# Fitting a nanobody around a tryptophan

A tryptophan on one helix of a Parabacteroides nucleotidyltransferase family protein offers a binder a broad aromatic surface. Leucines and acidic residues lie nearby, and the site extends across a strand to further helices. This run started from a 126-residue nanobody (VHH) modelled against that site. All structures and outcomes here were computed, not measured.

Target sequence: MYIQQAIRKDVNRFTTICREHGIKTLYAFGSSVTDQFNPETSDIDLLVEMEDMEPMERGEKLLSLWDKLEAFFHRKVDLLTQKATTNPFLLQSINVTKLLLYDNQRKKVLI

Starting nanobody: QVQLQESGGGLVQAGGSLRLSCAASERAFSSYAVGWFRQGPGKEREFAAAISWSGGRTYYADSVKGRFTISRDNDKNTVYLQMNSLKPDDTAVYYCAAGINFGSLEAPYPDLYDYWGQGTQVTVSS

Backbone model:
Amino acid sequence: MYIQQAIRKDVNRFTTICREHGIKTLYAFGSSVTDQFNPETSDIDLLVEMEDMEPMERGEKLLSLWDKLEAFFHRKVDLLTQKATTNPFLLQSINVTKLLLYDNQRKKVLI
Amino acid sequence: QVQLQESGGGLVQAGGSLRLSCAASERAFSSYAVGWFRQGPGKEREFAAAISWSGGRTYYADSVKGRFTISRDNDKNTVYLQMNSLKPDDTAVYYCAAGINFGSLEAPYPDLYDYWGQGTQVTVSS
């Protein structure tokens, strides 16, 4: 799929972004992981779980992560946290399509 | 804890303009985004607009696109909602709310915002 190919073009840069921002896991979901993705117009939907840290630091890292991911993919990114899964509409949408991209415990990109 | 206070509401004739303000406490977190929600008489609370504190991301409900503009002033810890071309259907109590991590998918959902203001009344007369 498009997102996997984009990451494979520069896995080291993607991995560095994830490691620098204190990420436990990063998933893609929605159209970004299906054949419905339009390279010209589609946004990338991501779900992140962050490591434990002070709330101010977590917020600053999340905003920085968001900017860096948009720069990496050269397009708009919708970056959600686990709080989004408390909404049942969003939870259903995420669970249908989610694809693991990065897992800190495995210390590698999983695509 | 973030404390939010709305101001700028009032009575205005249709076609007029108002600017709402949402001031955050001095200890507001830079990562908090602000959304505006409104609740008209007999209606459920609905999303109007949202902005990240970085200022790079804004979102609008279709019903207000082109008429409302959300902005922020970092020096004052304040978010503004400029409301132009007001219609009687815009009559509502307007609430600001703050939350972490919202994109376009999260912004419309009030249950994802952690802190809420008390509301300010906007009344648009015909």

Numbering runs sequentially along each chain, without an antibody scheme. Every change was made in the nanobody, and each variant was built on and compared with the baseline, the best design up to that point.

## CDR2 and the Trp66 helix

The effect of R57H on predicted binding was detrimental. In CDR2, Arg57 had rested against the target's Trp66 and formed salt bridges with Asp67 and Glu70. Histidine is shorter and mostly uncharged, so it probably could not replace those bridges, and the model found no reliable placement for the variant.

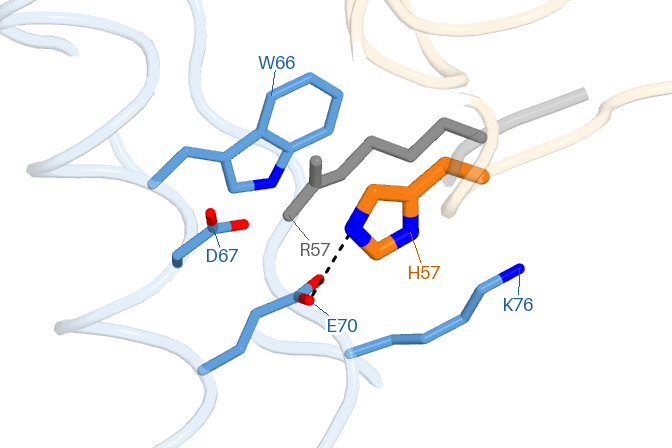
R57H beside the target's Trp66, Asp67 and Glu70, with the old side chain gray, the new one orange and target residues blue. In every panel, a dashed line is a polar contact in that particular model; only those that persist from model to model count as bonds in the text.

With S30R + L105G + Y109L in place, the target was predicted to be engaged less well. Ser30 in CDR1 had no lasting contact, but in CDR3, Leu105 had nestled against the target's Phe29, Asp78 and Leu80, and Tyr109 against Asn87 and Leu90. Trimming both plausibly cost hydrophobic packing, though the new complex was too uncertain to tell.

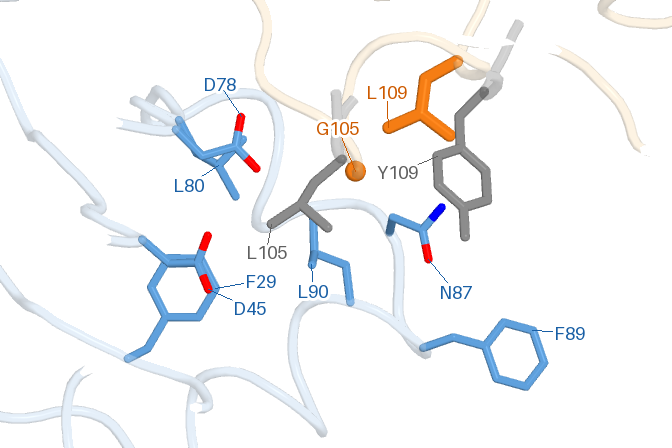
L105G and Y109L near the target's Phe29, Leu80, Asn87 and Leu90.

R57K + N101T + G103R made poorer binding likely. Lysine kept the charge at 57 but lacked arginine's flat guanidinium group. In CDR3, Asn101 had hydrogen-bonded to the target's Thr81, while Gly103 had only brushed Trp66 and Asp78. No dependable structure emerged to separate the effects.

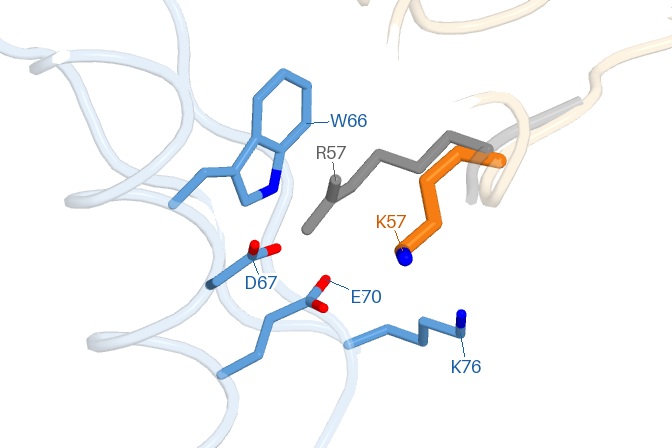
R57K, overlaid on the baseline pose, near the target's Trp66, Asp67 and Glu70.

Honestly, the R57L mutant looked like a step backward in the prediction. Leucine can pack against a tryptophan but offers nothing to the target's Asp67 and Glu70, and its placement was uncertain. The starting design seemed to lean on arginine's charged contacts.

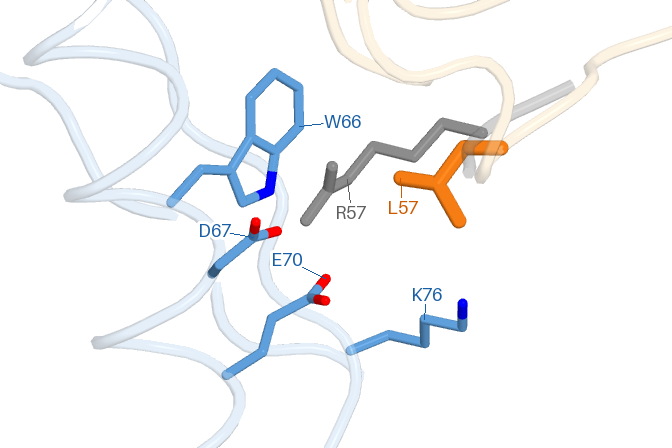
R57L, overlaid on the baseline pose, near the target's Trp66, Asp67 and Glu70.

## CDR3 along the Asp78 strand

The S30T + S104R + Y109F + D114L substitutions reduced predicted affinity. Ser104 had hydrogen-bonded to the target's Asp78 through both side chain and backbone, and Asp114 had paired with Lys83. Leucine cannot form that salt bridge, which is one possible cost, but the model left the new contacts unresolved.

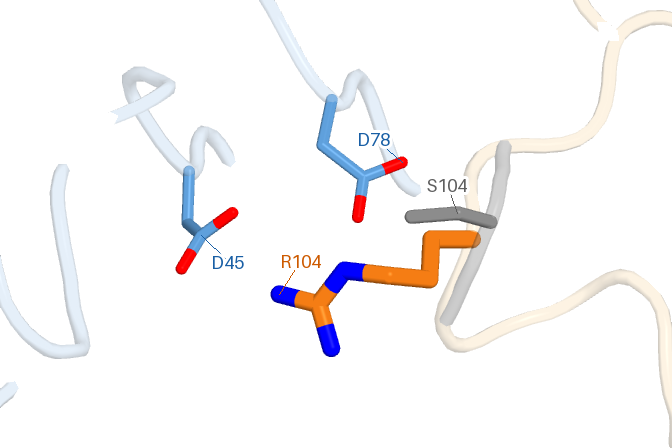
S104R beside the target's Asp45 and Asp78.

The S30T + G103L + D111H variant engaged the target less strongly than the baseline in the model. Gly103 had lain close to the target's Trp66 and Asp78, and Asp111 had hydrogen-bonded to Asn87. Leucine may have crowded or stiffened the loop, although no trustworthy arrangement confirmed this.

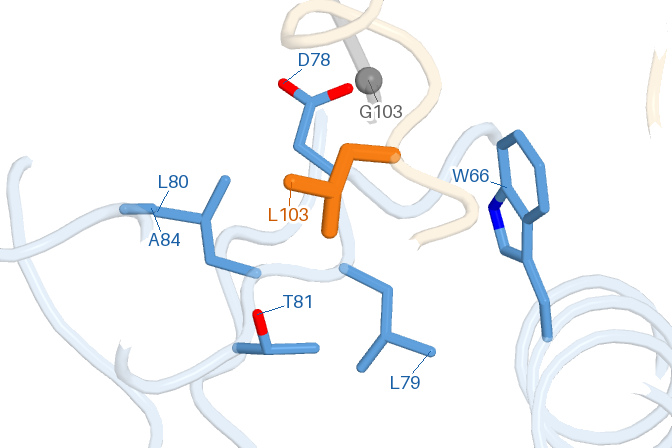
G103L near the target's Trp66, Asp78, Leu79 and Leu80.

F102L + G103S + L112Y had a detrimental effect on computed binding. Phe102 and Gly103 had merely grazed the target, whereas Leu112 had sat against its Lys83 and Ala84. Tyrosine may have been too bulky there, but the variant could not be placed with confidence.

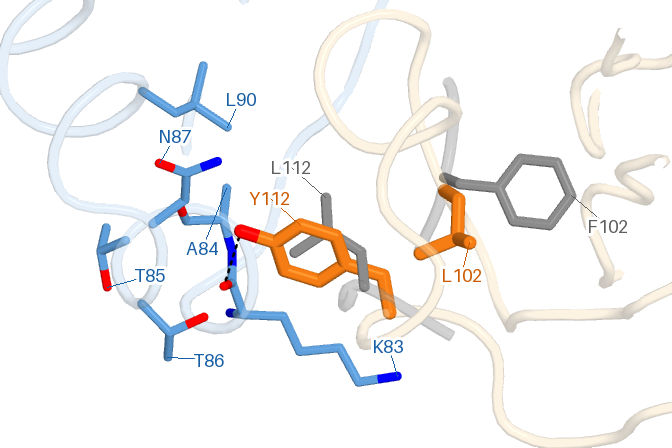
L112Y and F102L, with the target's Lys83, Ala84, Asn87 and Leu90.

With N101P + L105S + Y109L + Y113A in place, modelled engagement was worse. Tyr113 had no regular partner, but proline removed the amide that bonded to the target's Thr81, and the side chains facing Phe29, Leu80 and Leu90 shrank. Those losses could explain why the model failed to settle on a complex.

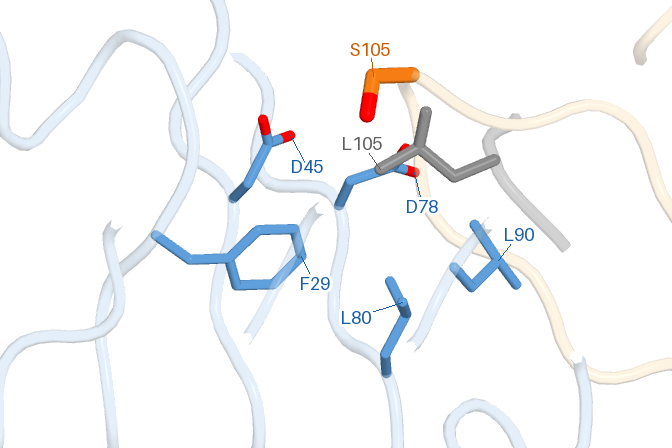
L105S, overlaid on the baseline pose, near the target's Phe29, Asp78 and Leu80.

Binding was expected to be poorer after F102Y + G103Y + Y109T + L112Y. Tyrosines now occupied positions facing the target's Trp66, Lys83 and Ala84, while the ring that had covered Asn87 and Leu90 was gone. The fit remained uncertain, so crowding and lost packing were both possible.

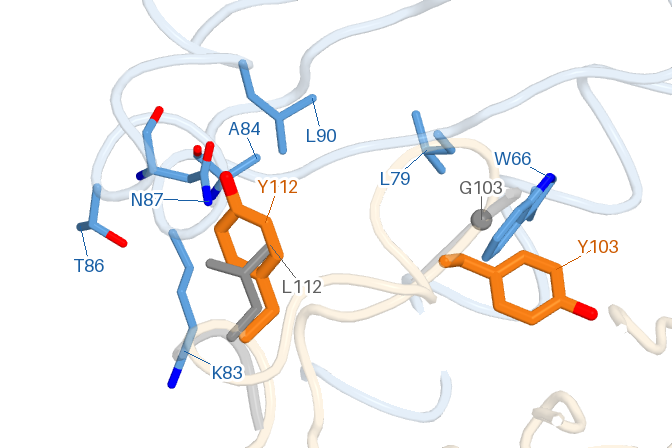
G103Y and L112Y, overlaid on the baseline pose, near the target's Trp66, Leu79, Lys83 and Ala84.

The R57H + S104R + Y109D + L112Y mutant looked like a computed step backward. It gave up Arg57's salt bridges and Ser104's hydroxyl, and put a charge where Tyr109 had met the target's hydrophobic Leu90. No clear docking resulted, and the starting design remained the baseline.

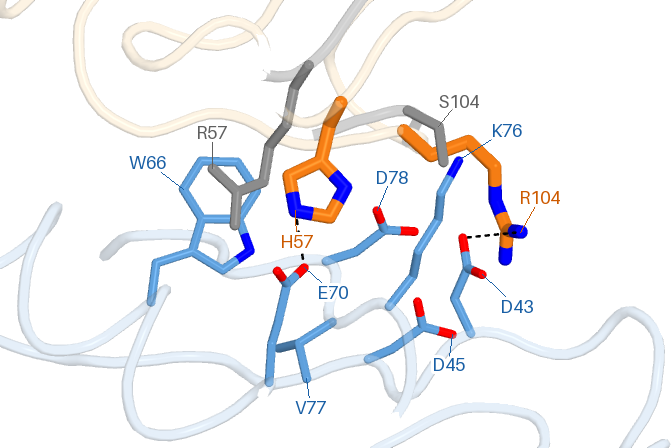
R57H and S104R near the target's Trp66, Glu70, Lys76 and Asp78.

## Leu63, Leu80 and their neighbors

The S31L + W53Y + F102L + E106S substitutions enhanced predicted affinity. Ser31 in CDR1 had only skimmed the target's Gly59, but Leu31 reached Met56, Glu60 and Leu63. In CDR2, Tyr53 also met Leu63, where Trp53 had held no stable contact. Leu102 still only brushed Trp66, and Ser106 gave up most of Glu106's packing against Leu80 and Ala84.

Elsewhere, Asn101 moved its hydrogen bond from the target's Thr81 to the Leu79 backbone, Leu105 reached Asp45, and Arg57 lost its bridge to Asp67. Covering the hydrophobic Leu63 plausibly helped, though no change was tested alone. All four were carried forward.

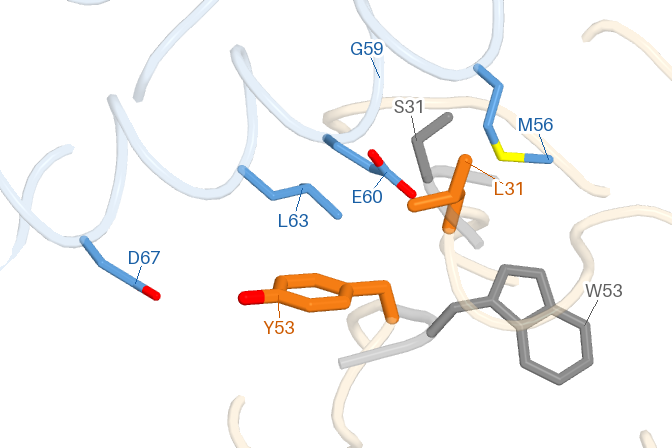
S31L and W53Y against the target's Met56, Glu60 and Leu63.

The Y53D + R57H + I100T + Y109T variant was predicted to engage the target far less strongly. Ile100 had only a marginal contact with the target's Leu62, but Tyr53 had covered Leu63, Arg57 had bridged to Glu70, and Tyr109 had covered Leu90. Placing aspartate by a leucine on an acidic helix seemed a likely liability, although the structure was too doubtful to show it.

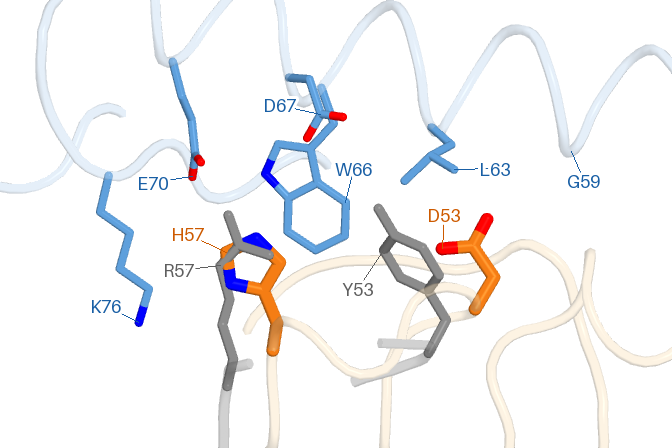
R57H and Y53D near the target's Leu63, Trp66, Asp67 and Glu70.

The effect of S106R on modelled binding was strongly detrimental. Ser106 had hardly met the target's Leu80, yet this single change left no credible complex. A long, positive side chain may fit poorly there, but the contacts did not establish why.

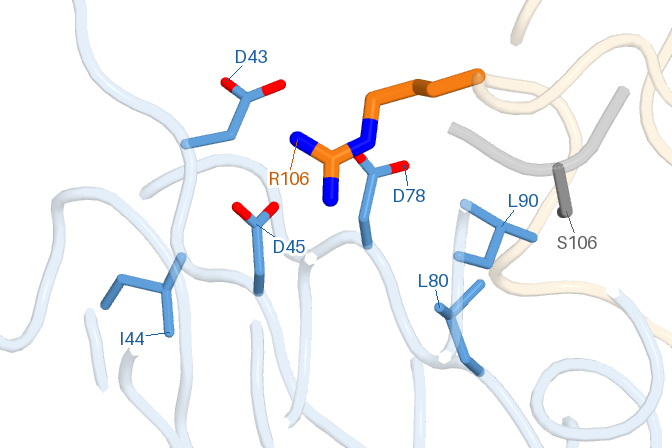
S106R, overlaid on the baseline pose, near the target's Asp45, Asp78 and Leu80.

## Between Trp66 and Leu79

With R57H + N101L + S104D in place, the target was predicted to be engaged better. Arg57 had bridged to the target's Glu70 but sat near the similarly charged Lys76. His57 kept the Trp66 contact, hydrogen-bonded to Glu70 and rested against Lys76. Leu101 lost asparagine's bond to the Leu79 backbone but lay against Leu62, Trp66 and Leu79, a nonpolar patch suited to leucine. The nanobody's Ser52 and Tyr53 also closed onto Trp66.

Asp104 kept the backbone bond to the target's Asp78, though it brought negative charge near that residue and Asp43. All three changes entered the baseline. Since R57H alone had hurt the starting design, its effect seemed to depend on its surroundings.

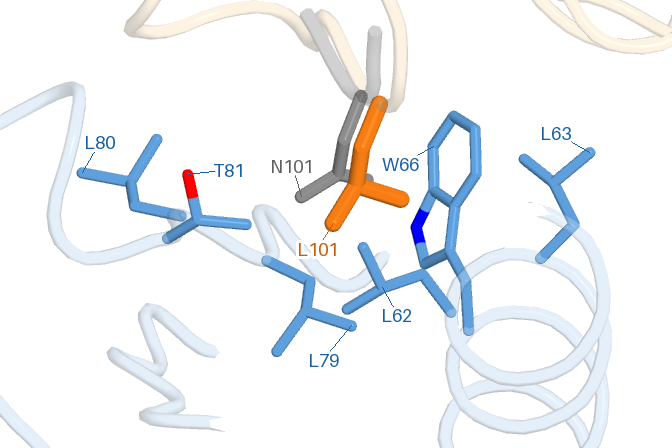
N101L among the target's Leu62, Trp66 and Leu79.

L31S + H57R + L101P + L105S made much poorer binding likely. Arg57 regained salt bridges to the target's Asp67 and Glu70, but Ser31 let go of Leu63, and Pro101 left the nonpolar patch. Ser105 bonded to Asp78 and touched Leu80 while losing Phe29 and Asp45. Ser52 and Tyr53 came off Trp66, and Tyr53 lost a hydrogen bond to Asp67. The added polar contacts apparently could not repay the lost packing.

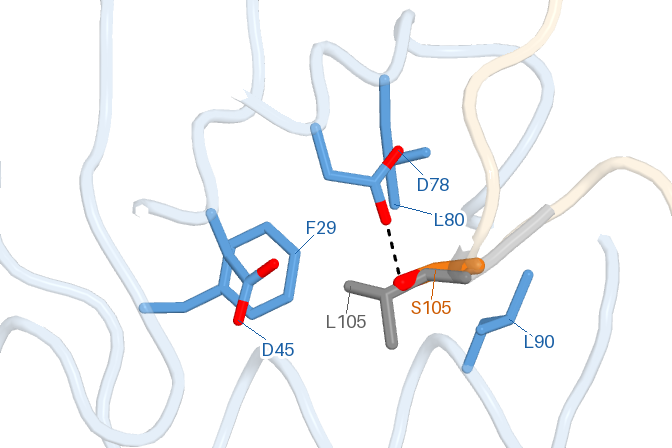
L105S near the target's Phe29, Asp45, Asp78 and Leu80.

The L31S + Y53F + L101P + L105S mutant looked like a step backward in the model. Again Ser31 left the target's Leu63 and Ser105 left Phe29, while Pro101 held no lasting contact. Phe53 lay against Leu62 and Leu63 but lost Trp66 and, lacking a hydroxyl, the bond to Asp67. Both variants that removed these three leucines did worse, suggesting that they mattered as a group.

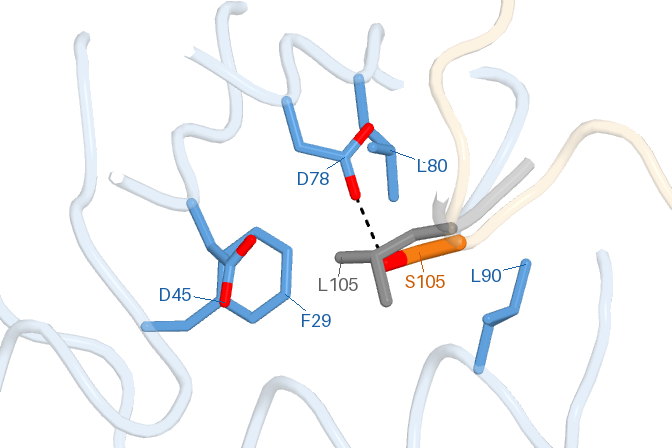
L105S with the target's Phe29, Asp78, Leu80 and Leu90.

## CDR3 from Phe29 to Lys83

The I100T + L102I + L105F + D114A substitutions sharply reduced predicted affinity. Ile100 and Leu102 had made only light contacts. Phenylalanine may have overfilled Leu105's space by the target's Phe29, and alanine removed the salt bridge to Lys83, but the unreliable structure could confirm neither cause.

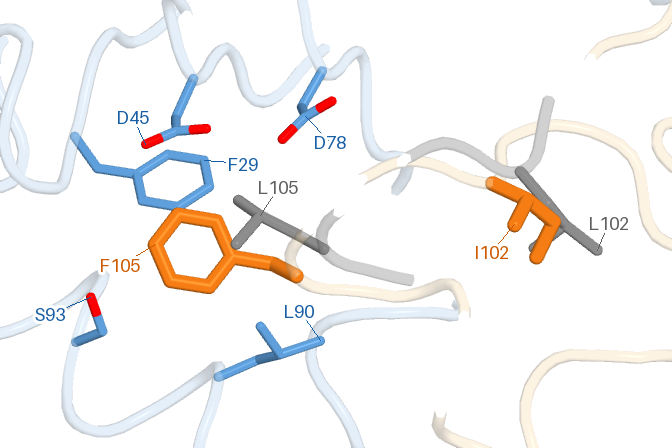
L105F and L102I, with the target's Phe29, Asp45, Asp78 and Leu90.

The S106V variant engaged the target far less strongly in the prediction. Valine might seem a natural partner for the target's Leu80, yet the model could no longer position the nanobody reliably. Serine's faint contact did not explain this; as with arginine, the loop's shape may have been disturbed.

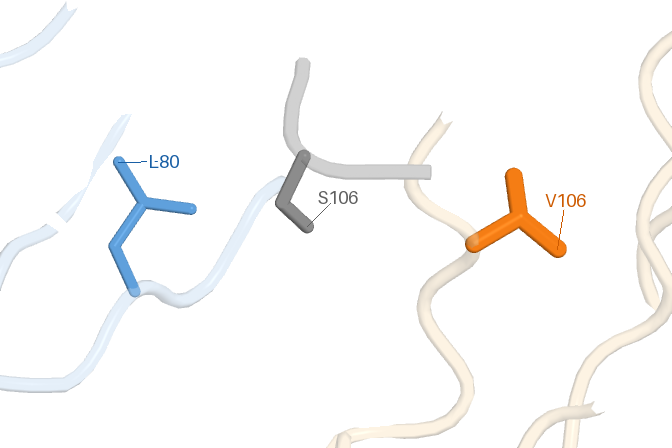
S106V, overlaid on the baseline pose, beside the target's Leu80.

The effect of P108R on predicted binding was strongly favorable, and the change was kept. Neither residue held a consistent target contact, so direct interactions did not explain the gain. Asp104 was no longer close to the target's Asp43 and Asp78 charges, suggesting that removing proline let CDR3 rearrange and ease that repulsion.

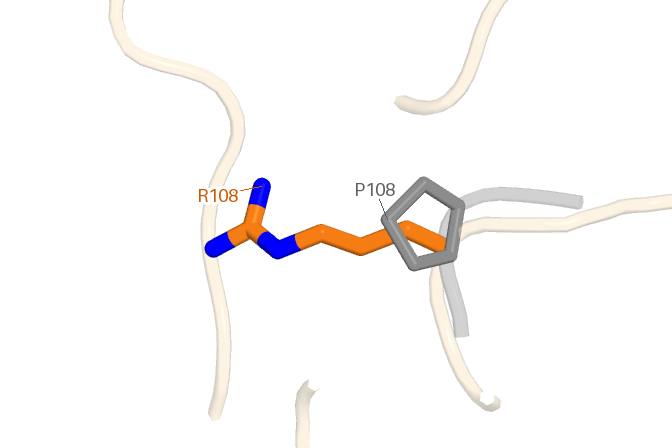
P108R, with no target residue close enough to be drawn.

## What this target wants

The best design carried S31L + W53Y + R57H + N101L + F102L + S104D + E106S + P108R. It was predicted to bind far better than the start, with a confidently modelled interface.

Final nanobody: QVQLQESGGGLVQAGGSLRLSCAASERAFSLYAVGWFRQGPGKEREFAAAISYSGGHTYYADSVKGRFTISRDNDKNTVYLQMNSLKPDDTAVYYCAAGILLGDLSARYPDLYDYWGQGTQVTVSS

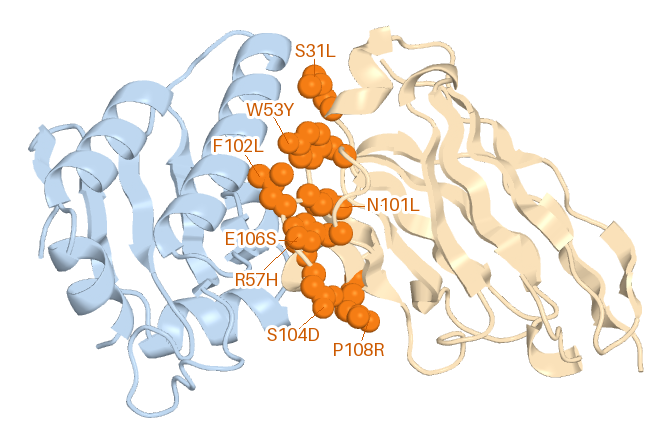
The final complex, with the target pale blue, the nanobody pale orange and changed side chains as orange spheres.

The predictions favored covering the target's Leu63 and Trp66 with the nanobody's Leu31, Ser52, Tyr53 and His57. Tyrosine and histidine combined ring packing with hydrogen bonds to Asp67 and Glu70. The target's Leu62, Trp66 and Leu79 patch suited a leucine. In the final model, Leu102 filled it in place of Leu101 and also bonded to the Leu79 backbone.

Further along CDR3, the models favored backbone bonds from positions 104 and 105 to the target's Asp78, with Leu105 against Phe29, Leu80 and Leu90. The final design also retained Tyr109 over Asn87 and Leu90, Asp111 bonded to Asn87, Leu112 against Lys83 and Ala84, and Asp114 paired with Lys83. None of those side chains was changed alone, so their individual importance remained uncertain.

Away from the main contacts, the predictions preferred arginine to proline at 108 and disfavored replacing Ser106 with arginine or valine. They also argued against removing the leucines at 31, 101 and 105 together, even when extra hydrogen bonds and salt bridges came in exchange.